# Shaping a minibinder interface on a SnoaL-like protein

The target is a SnoaL-like protein from Micromonosporaceae.

Target sequence: METLTADRLAIADVVNRYFMAIDSRDWDRLRGCFTDDVEGIYEGVRVAGGIDRIMAFFTGRSPVRFPLEIVDLRASMHFIGNHFAEVTGDRAVAQTYAQAHLIDRPATGPRMRTRGLRYLDELVRVDGRWLISRREHVLDWMRRDELLVAPAAAD

Starting 66-residue minibinder: MKLLGEMIVKNTDLKIYLFDDEEKDRYIIEILNYGEKFIFRLKKGQPLTEEEKKEVMLIALGKVAF

The predicted pose of the binder on its target:
């Protein structure tokens, strides 16, 4: 019983660490959230087989030599809500509801596009740590808002 | 602009297009998702292989869906 509670807390922690890392562009911390053989499915698209491929997907840095040039300043913030994990030994499944806020600055003023999301995760315990082994990202809805203020994007 | 590639995802509203923007000597990637358009630009270098076209569109998706 205490072991199950500790596992649920540790799983919630790695999921939260993902969101904090991705929004702060802390790529080393982000990499540490996943198994080496992680599988990613984003909006029905298989985006990775393995950690190097999923990191290329997140960073926008092709392992070949094609970094995408993002000319718009952008900030992001994920807020998570409902979270549930079901643990079976050294394996788990988890579901997280989230809203991802993507911020840019068109000529009309700062704008936010909010993506309503579900994350369907499979996790494994590796050397006492819970890591994401399969990540599915599902877009359920989107809205657009004008902002009175937006933070400056980090260079 | 000249269409070079596309990724249309079954059972979703996601469409990704890769264009050659010849006038400005660059590639354009457009992601259309529920009526919203996200636009990304890529400086040209050597011509893209078919595998690289797919990779570029996939990596652009990671700037929206993460």
């Amino acid at each position: 019983m205490e072991t199950l509670t500790a596992d649920r807390l540790a799983i919630a922690d790695v999921v939260n660490r993902y969101f904090m890392a991705i929004d702060s562009r802390d790529w080393d911390r982000l990499r540490g959230c996943f198994t080496d053989d992680v599988e990613g499915i984003y909006e029905g698209v298989r985006v990775a087989g393995g950690i190097d491929r999923i990191m290329a997907f997140f960073t926008g840095r092709s392992p070949v030599r094609f970094p995408l040039e993002i000319v718009d300043l952008r900030a992001s913030m994920h807020f998570i809500g409902n979270h549930f994990a079901e643990v079976t030994g050294d394996r788990a499944v988890a579901q997280t509801y989230a809203q991802a806020h993507l911020i840019d600055r068109p000529a009309t003023g700062p704008r936010m596009r909010t993506r309503g999301l579900r994350y369907l995760d499979e996790l494994v315990r590796v050397d006492g740590r819970w890591l994401i082994s399969r990540r599915e990202h599902v877009l359920d809805w989107m809205r657009r808002d004008e902002l009175l203020v937006a933070p400056a994007a980090a260079d | 602009m000249k269409l070079l590639g596309e990724m249309i995802v079954k059972n979703t509203d996601l469409k990704i297009y890769l264009f050659d923007d010849e006038e400005k000597d660059r590639y354009i990637i457009e992601i259309l998702n529920y009526g919203e358009k996200f636009i990304f630009r890529l400086k040209k270098g050597q011509p893209l292989t078919e595998e690289e076209k797919k990779e570029v569109m996939l990596i652009a998706l990671g700037k929206v869906a993460f």

The structures and effects described here all come from computer models, and none has been checked by experiment.

## The binder's helix and the target loop around L68

The first variant, R41→K + I59→M, is computed to be favorable and becomes the parent sequence. On the binder's helix, I59 rests against target G60, S62 and L68, and the longer, flexible methionine also reaches R61 and I70. On the fourth strand, K41 loses the backbone hydrogen bond that arginine made with target E69 and only grazes the surface. Methionine's reach may help, but the two mutations arrive together, so neither can take the credit.

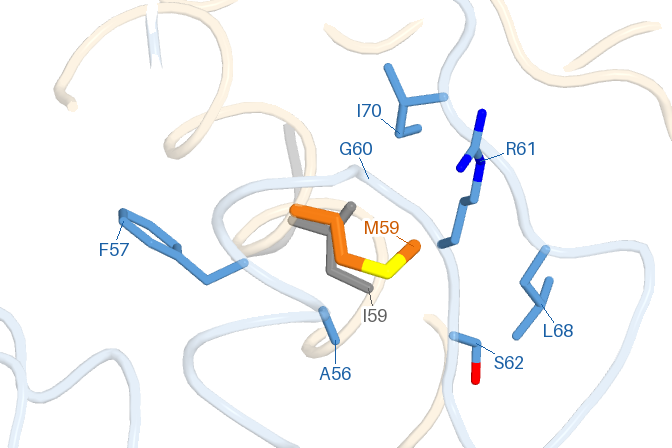
I59→M beside target G60, R61, S62, L68 and I70, with the old side chain in gray, the new one in orange and target residues in blue. The close-ups each come from a single predicted structure, whose polar contacts are dashed; the discussion ignores those that don't recur across predictions.

With V56→W, the modelled interface deteriorates sharply. Tryptophan keeps this helix position's contact with target L68 and adds R65, but binder E55 loses its hydrogen bond to target S62, and M59 leaves target I70. The large ring probably crowds a loop that valine already fits.

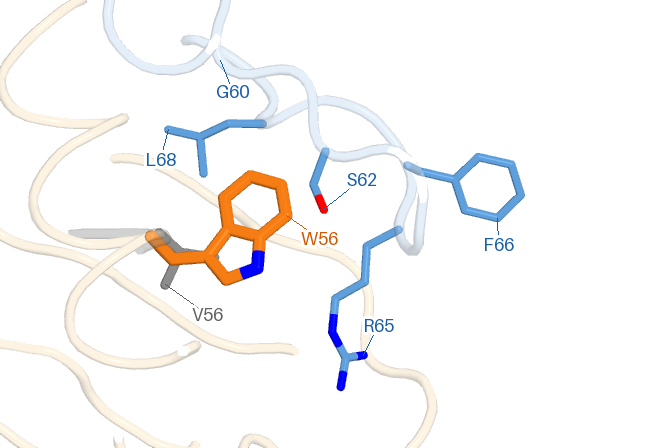
V56→W near target S62, R65 and L68.

M59→L leaves the modelled interface about level, and the parent sequence keeps methionine. Leucine, another fairly long hydrophobic side chain, touches only target A56 and G60. Methionine's wider spread along the loop therefore seems dispensable.

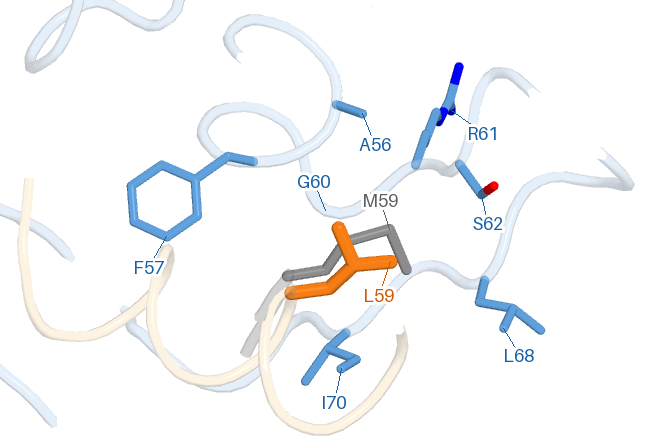
M59→L near target A56, G60, S62 and L68.

## The binder's C-terminal end

E36→V + F66→N is computed to be strongly unfavorable. Binder F66, the last residue, lies among target I22, F58, S76, H78 and L102, with backbone hydrogen bonds to H78 and Y119. The small, polar asparagine retains only F58. On the fourth strand, valine cannot form the salt bridges from E36 to target R113 and R144, and just touches M142. Either loss could account for the result.

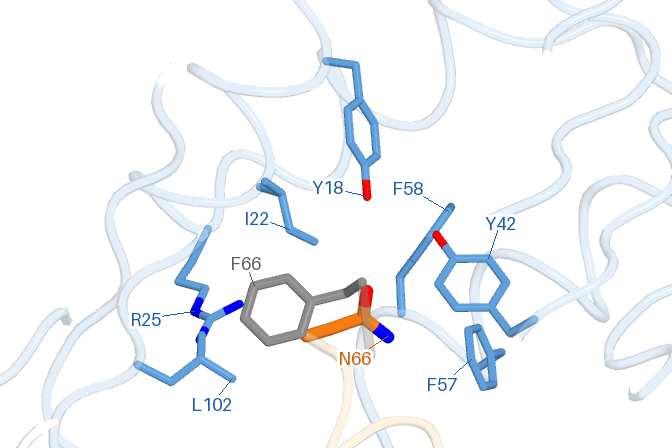
Binder F66→N among target I22, F58 and L102.

The modelled interface improves with A65→I, which joins the parent sequence. Alanine at the end of the helix hardly reaches its neighbors, whereas isoleucine presses against target Y42, F57 and R115, and its backbone hydrogen-bonds to H137. Filling this partly aromatic space with hydrophobic bulk is the likely benefit. Binder T12 and N33 also gain hydrogen bonds to target E43, while E36 gives up its salt bridge to target R113.

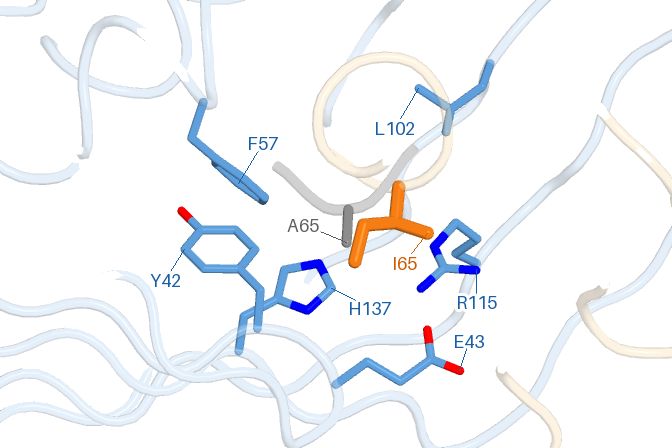
A65→I beside target Y42, F57, R115 and H137.

## The binder's sheet

Y27→L is computed to be highly unfavorable. Neither residue at this third-strand position touches the target consistently, and the loss of packing between binder E36 and target R144 explains little. Tyrosine may instead support the binder's own fold.

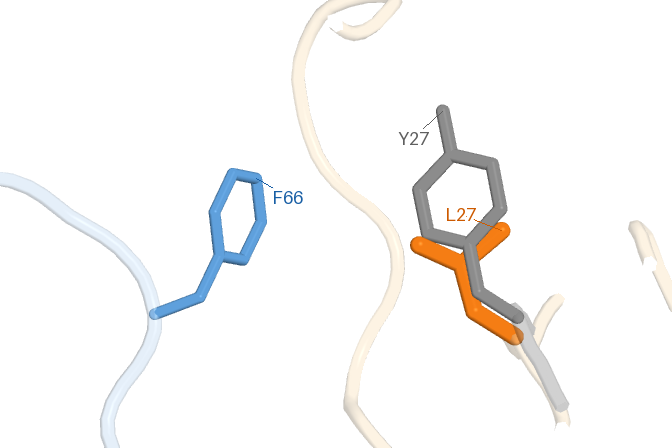
Y27→L, shown with target F66.

For M7→Y, on the first strand, the modelled interface deteriorates, though less steeply. Methionine only brushes target V45, and tyrosine finds no lasting partner. So small a change in contacts leaves the cause unclear.

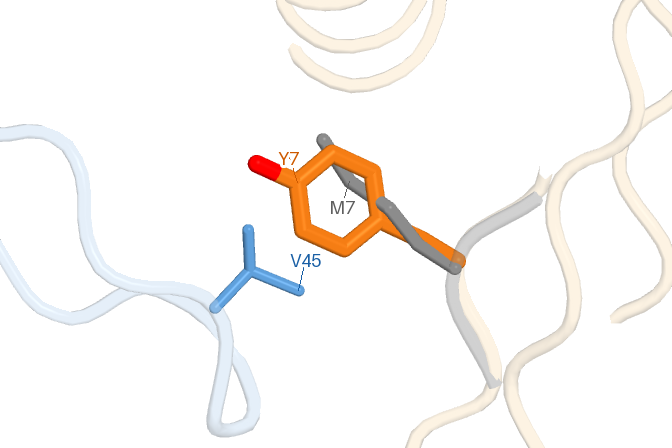
M7→Y near target V45.

I29→H brings a large deterioration in the modelled interface. Isoleucine on the third strand has no regular contact with the target, and histidine merely skims target L68. Farther away, binder T12 loses its hold on target E43, and binder K63 comes close to the similarly charged target R25. The mutation may act indirectly, by altering how sheet and helix sit together.

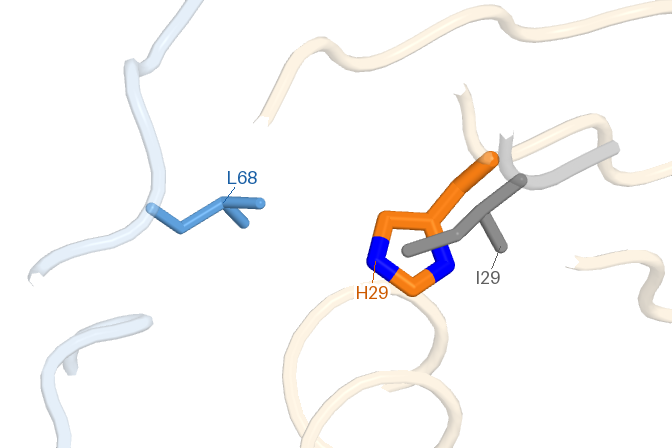
I29→H near target L68.

L42→R is computed to be very unfavorable. Leucine on the fourth strand makes a hydrophobic contact with target L68, a poor setting for a charged side chain. That is only an inference, because the variant cannot be placed reliably on the target.

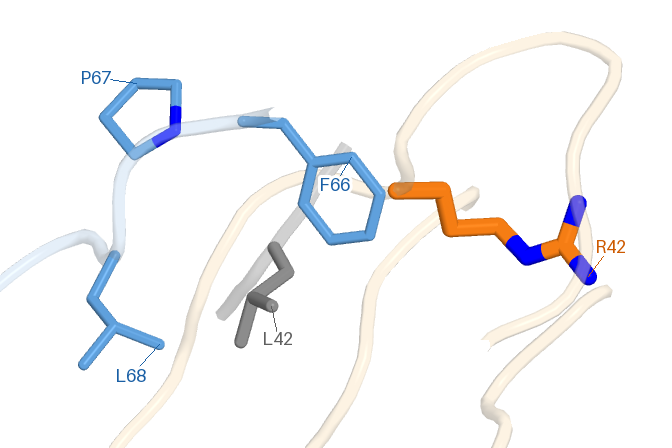
L42→R laid onto the parent sequence's pose, near target F66, P67 and L68.

With L14→F + L42→K, the modelled interface also deteriorates badly, and the binding pose is again uncertain. The variant enlarges a second-strand leucine that lies against target E43 and puts a positive charge at position 42. The arginine result makes lysine a suspect, but phenylalanine's share is unknown.

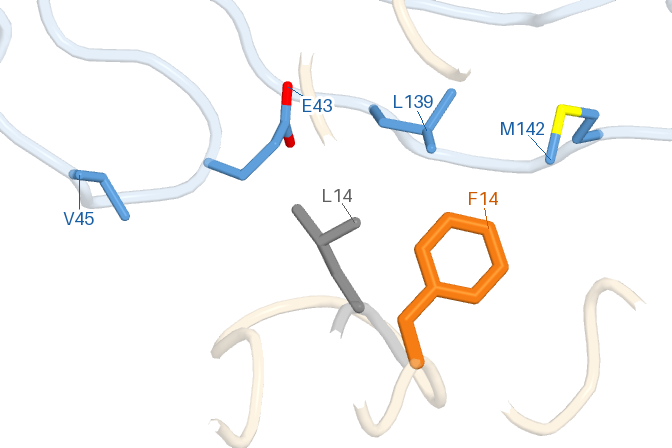
L14→F near target E43, V45, L139 and M142.

## Where helix and sheet meet target residues 56 to 70

M59→V is computed to be markedly unfavorable. In the current parent sequence, methionine covers target A56, G60, S62 and L68, while valine keeps just G60 and S62. Binder T12 and N33 also lose their hydrogen bonds to target E43. Since leucine was tolerated earlier with sparse contacts, valine's short, branched shape, which suits helices poorly, may matter more than the lost packing.

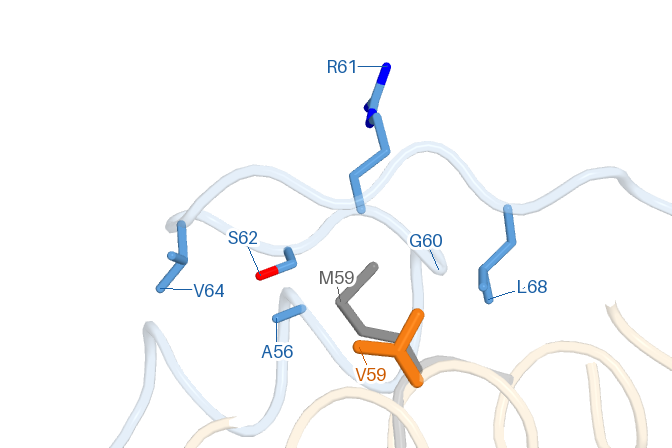
M59→V near target A56, G60, S62 and L68.

Under M59→E + F66→A, the modelled interface deteriorates greatly. Glutamate keeps much of methionine's packing and forms a salt bridge with target R53. Alanine, however, leaves the site around target I22, S76, H78 and L102 and settles by Y42, F57 and F58. Losing the aromatic ring is a plausible cause, although glutamate may also contribute.

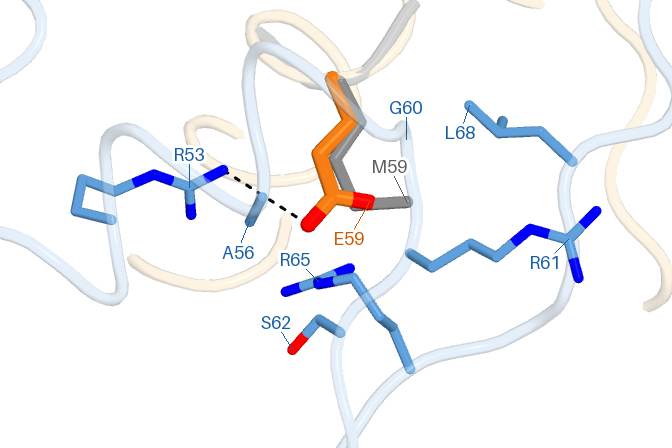
M59→E near target R53, A56, G60 and S62.

I29→L is computed to be heavily unfavorable. Leucine gains a contact with target I70 that isoleucine lacked, but hydrogen bonds from binder T12 to target E43 and from binder I65 to target H137 disappear. As both histidine and leucine fare poorly here, the position seems to need isoleucine's particular strand-friendly shape, and hydrophobicity alone is not enough.

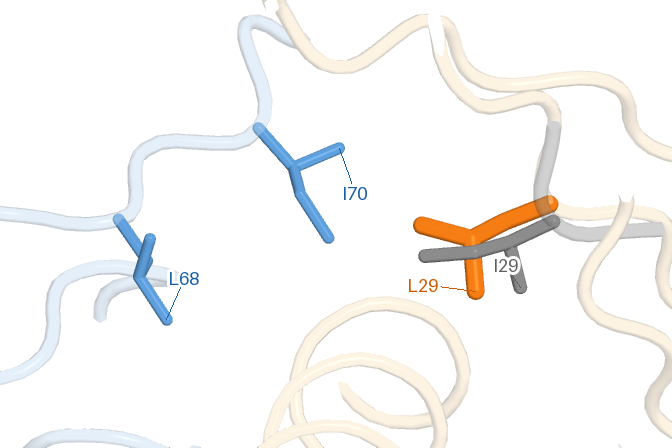
I29→L near target L68 and I70.

The modelled interface deteriorates severely with E36→T + M59→S. Threonine forfeits the salt bridges that E36 now makes with target R111 and R144. Serine hydrogen-bonds to the backbone of target A56 and still meets G60, but no longer reaches S62 or L68. Charge pairing and hydrophobic cover vanish together, so their costs cannot be separated.

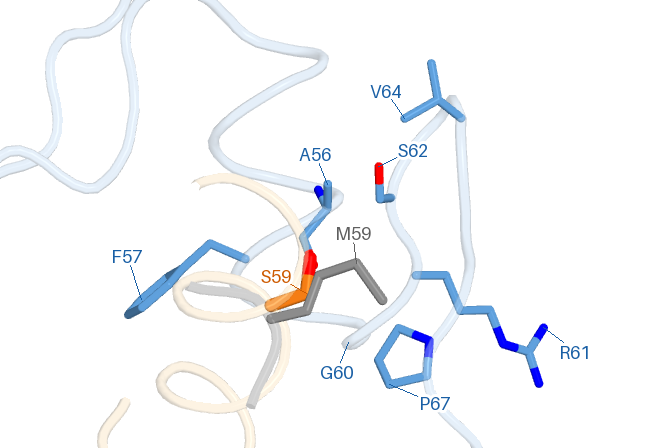
M59→S near target A56, G60 and S62.

## The helix beside target F58 and R74

K63→Q is computed to be favorable and is carried into the parent sequence. Lysine hydrogen-bonds to the backbone of target T59. Glutamine bonds instead to the backbone of F58 and to R74, while lying against I70 and D72. Its neutral amide can both donate and accept hydrogen bonds, which probably suits a spot beside an arginine better than another positive charge does.

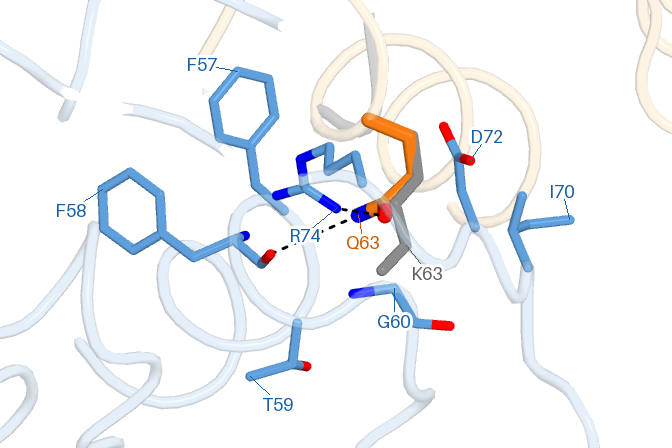
K63→Q among target F58, T59, I70, D72 and R74.

With G62→K, the modelled interface deteriorates substantially. Glycine sits just within reach of target F57 and R74, whereas lysine pushes against F57 and F58. Binder T12 loses its hydrogen bond to target E43, and binder L48 leaves target L68. A long, charged side chain against these aromatic rings probably disturbs the helix's fit.

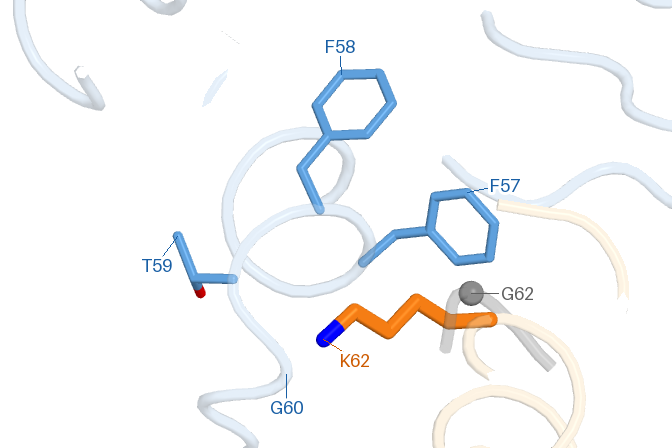
G62→K beside target F57 and F58.

## The interface as a whole

The best design carries R41→K + I59→M + K63→Q + A65→I. Its modelled interface is much improved over the start and is predicted with confidence.

Final sequence: MKLLGEMIVKNTDLKIYLFDDEEKDRYIIEILNYGEKFIFKLKKGQPLTEEEKKEVMLMALGQVIF

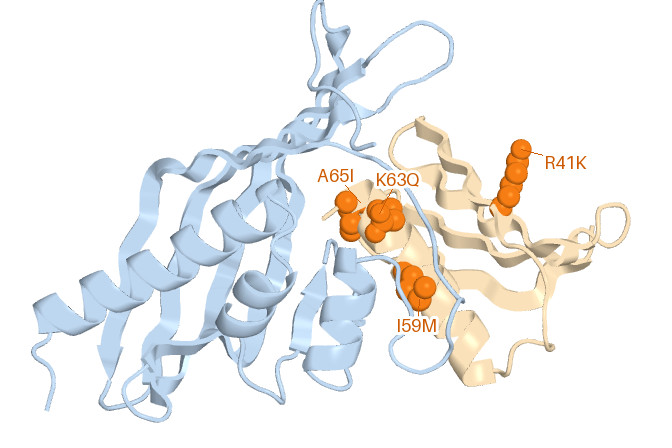
The final complex, with the target in pale blue, the binder in pale orange and side chains that differ from the start as orange spheres.

The predictions favor a binder whose helix and C-terminal end carry much of the interface. Position 65 suits a substantial hydrophobic side chain against target Y42 and F57, and position 63 a neutral amide between the target's F58 backbone and R74. Position 59 does best with methionine, or apparently leucine, along the target loop at G60. Binder L42 and V56 supply compact hydrophobic contacts with target L68. Binder F66, by target I22, H78 and L102, and binder E36, paired with target R144, also look worth keeping, though each was changed only alongside another mutation.

The models disfavor positive charge at 42, tryptophan at 56, valine at 59 and lysine in place of G62. They also favor leaving binder M7, Y27 and I29 alone, even though these hardly touch the target.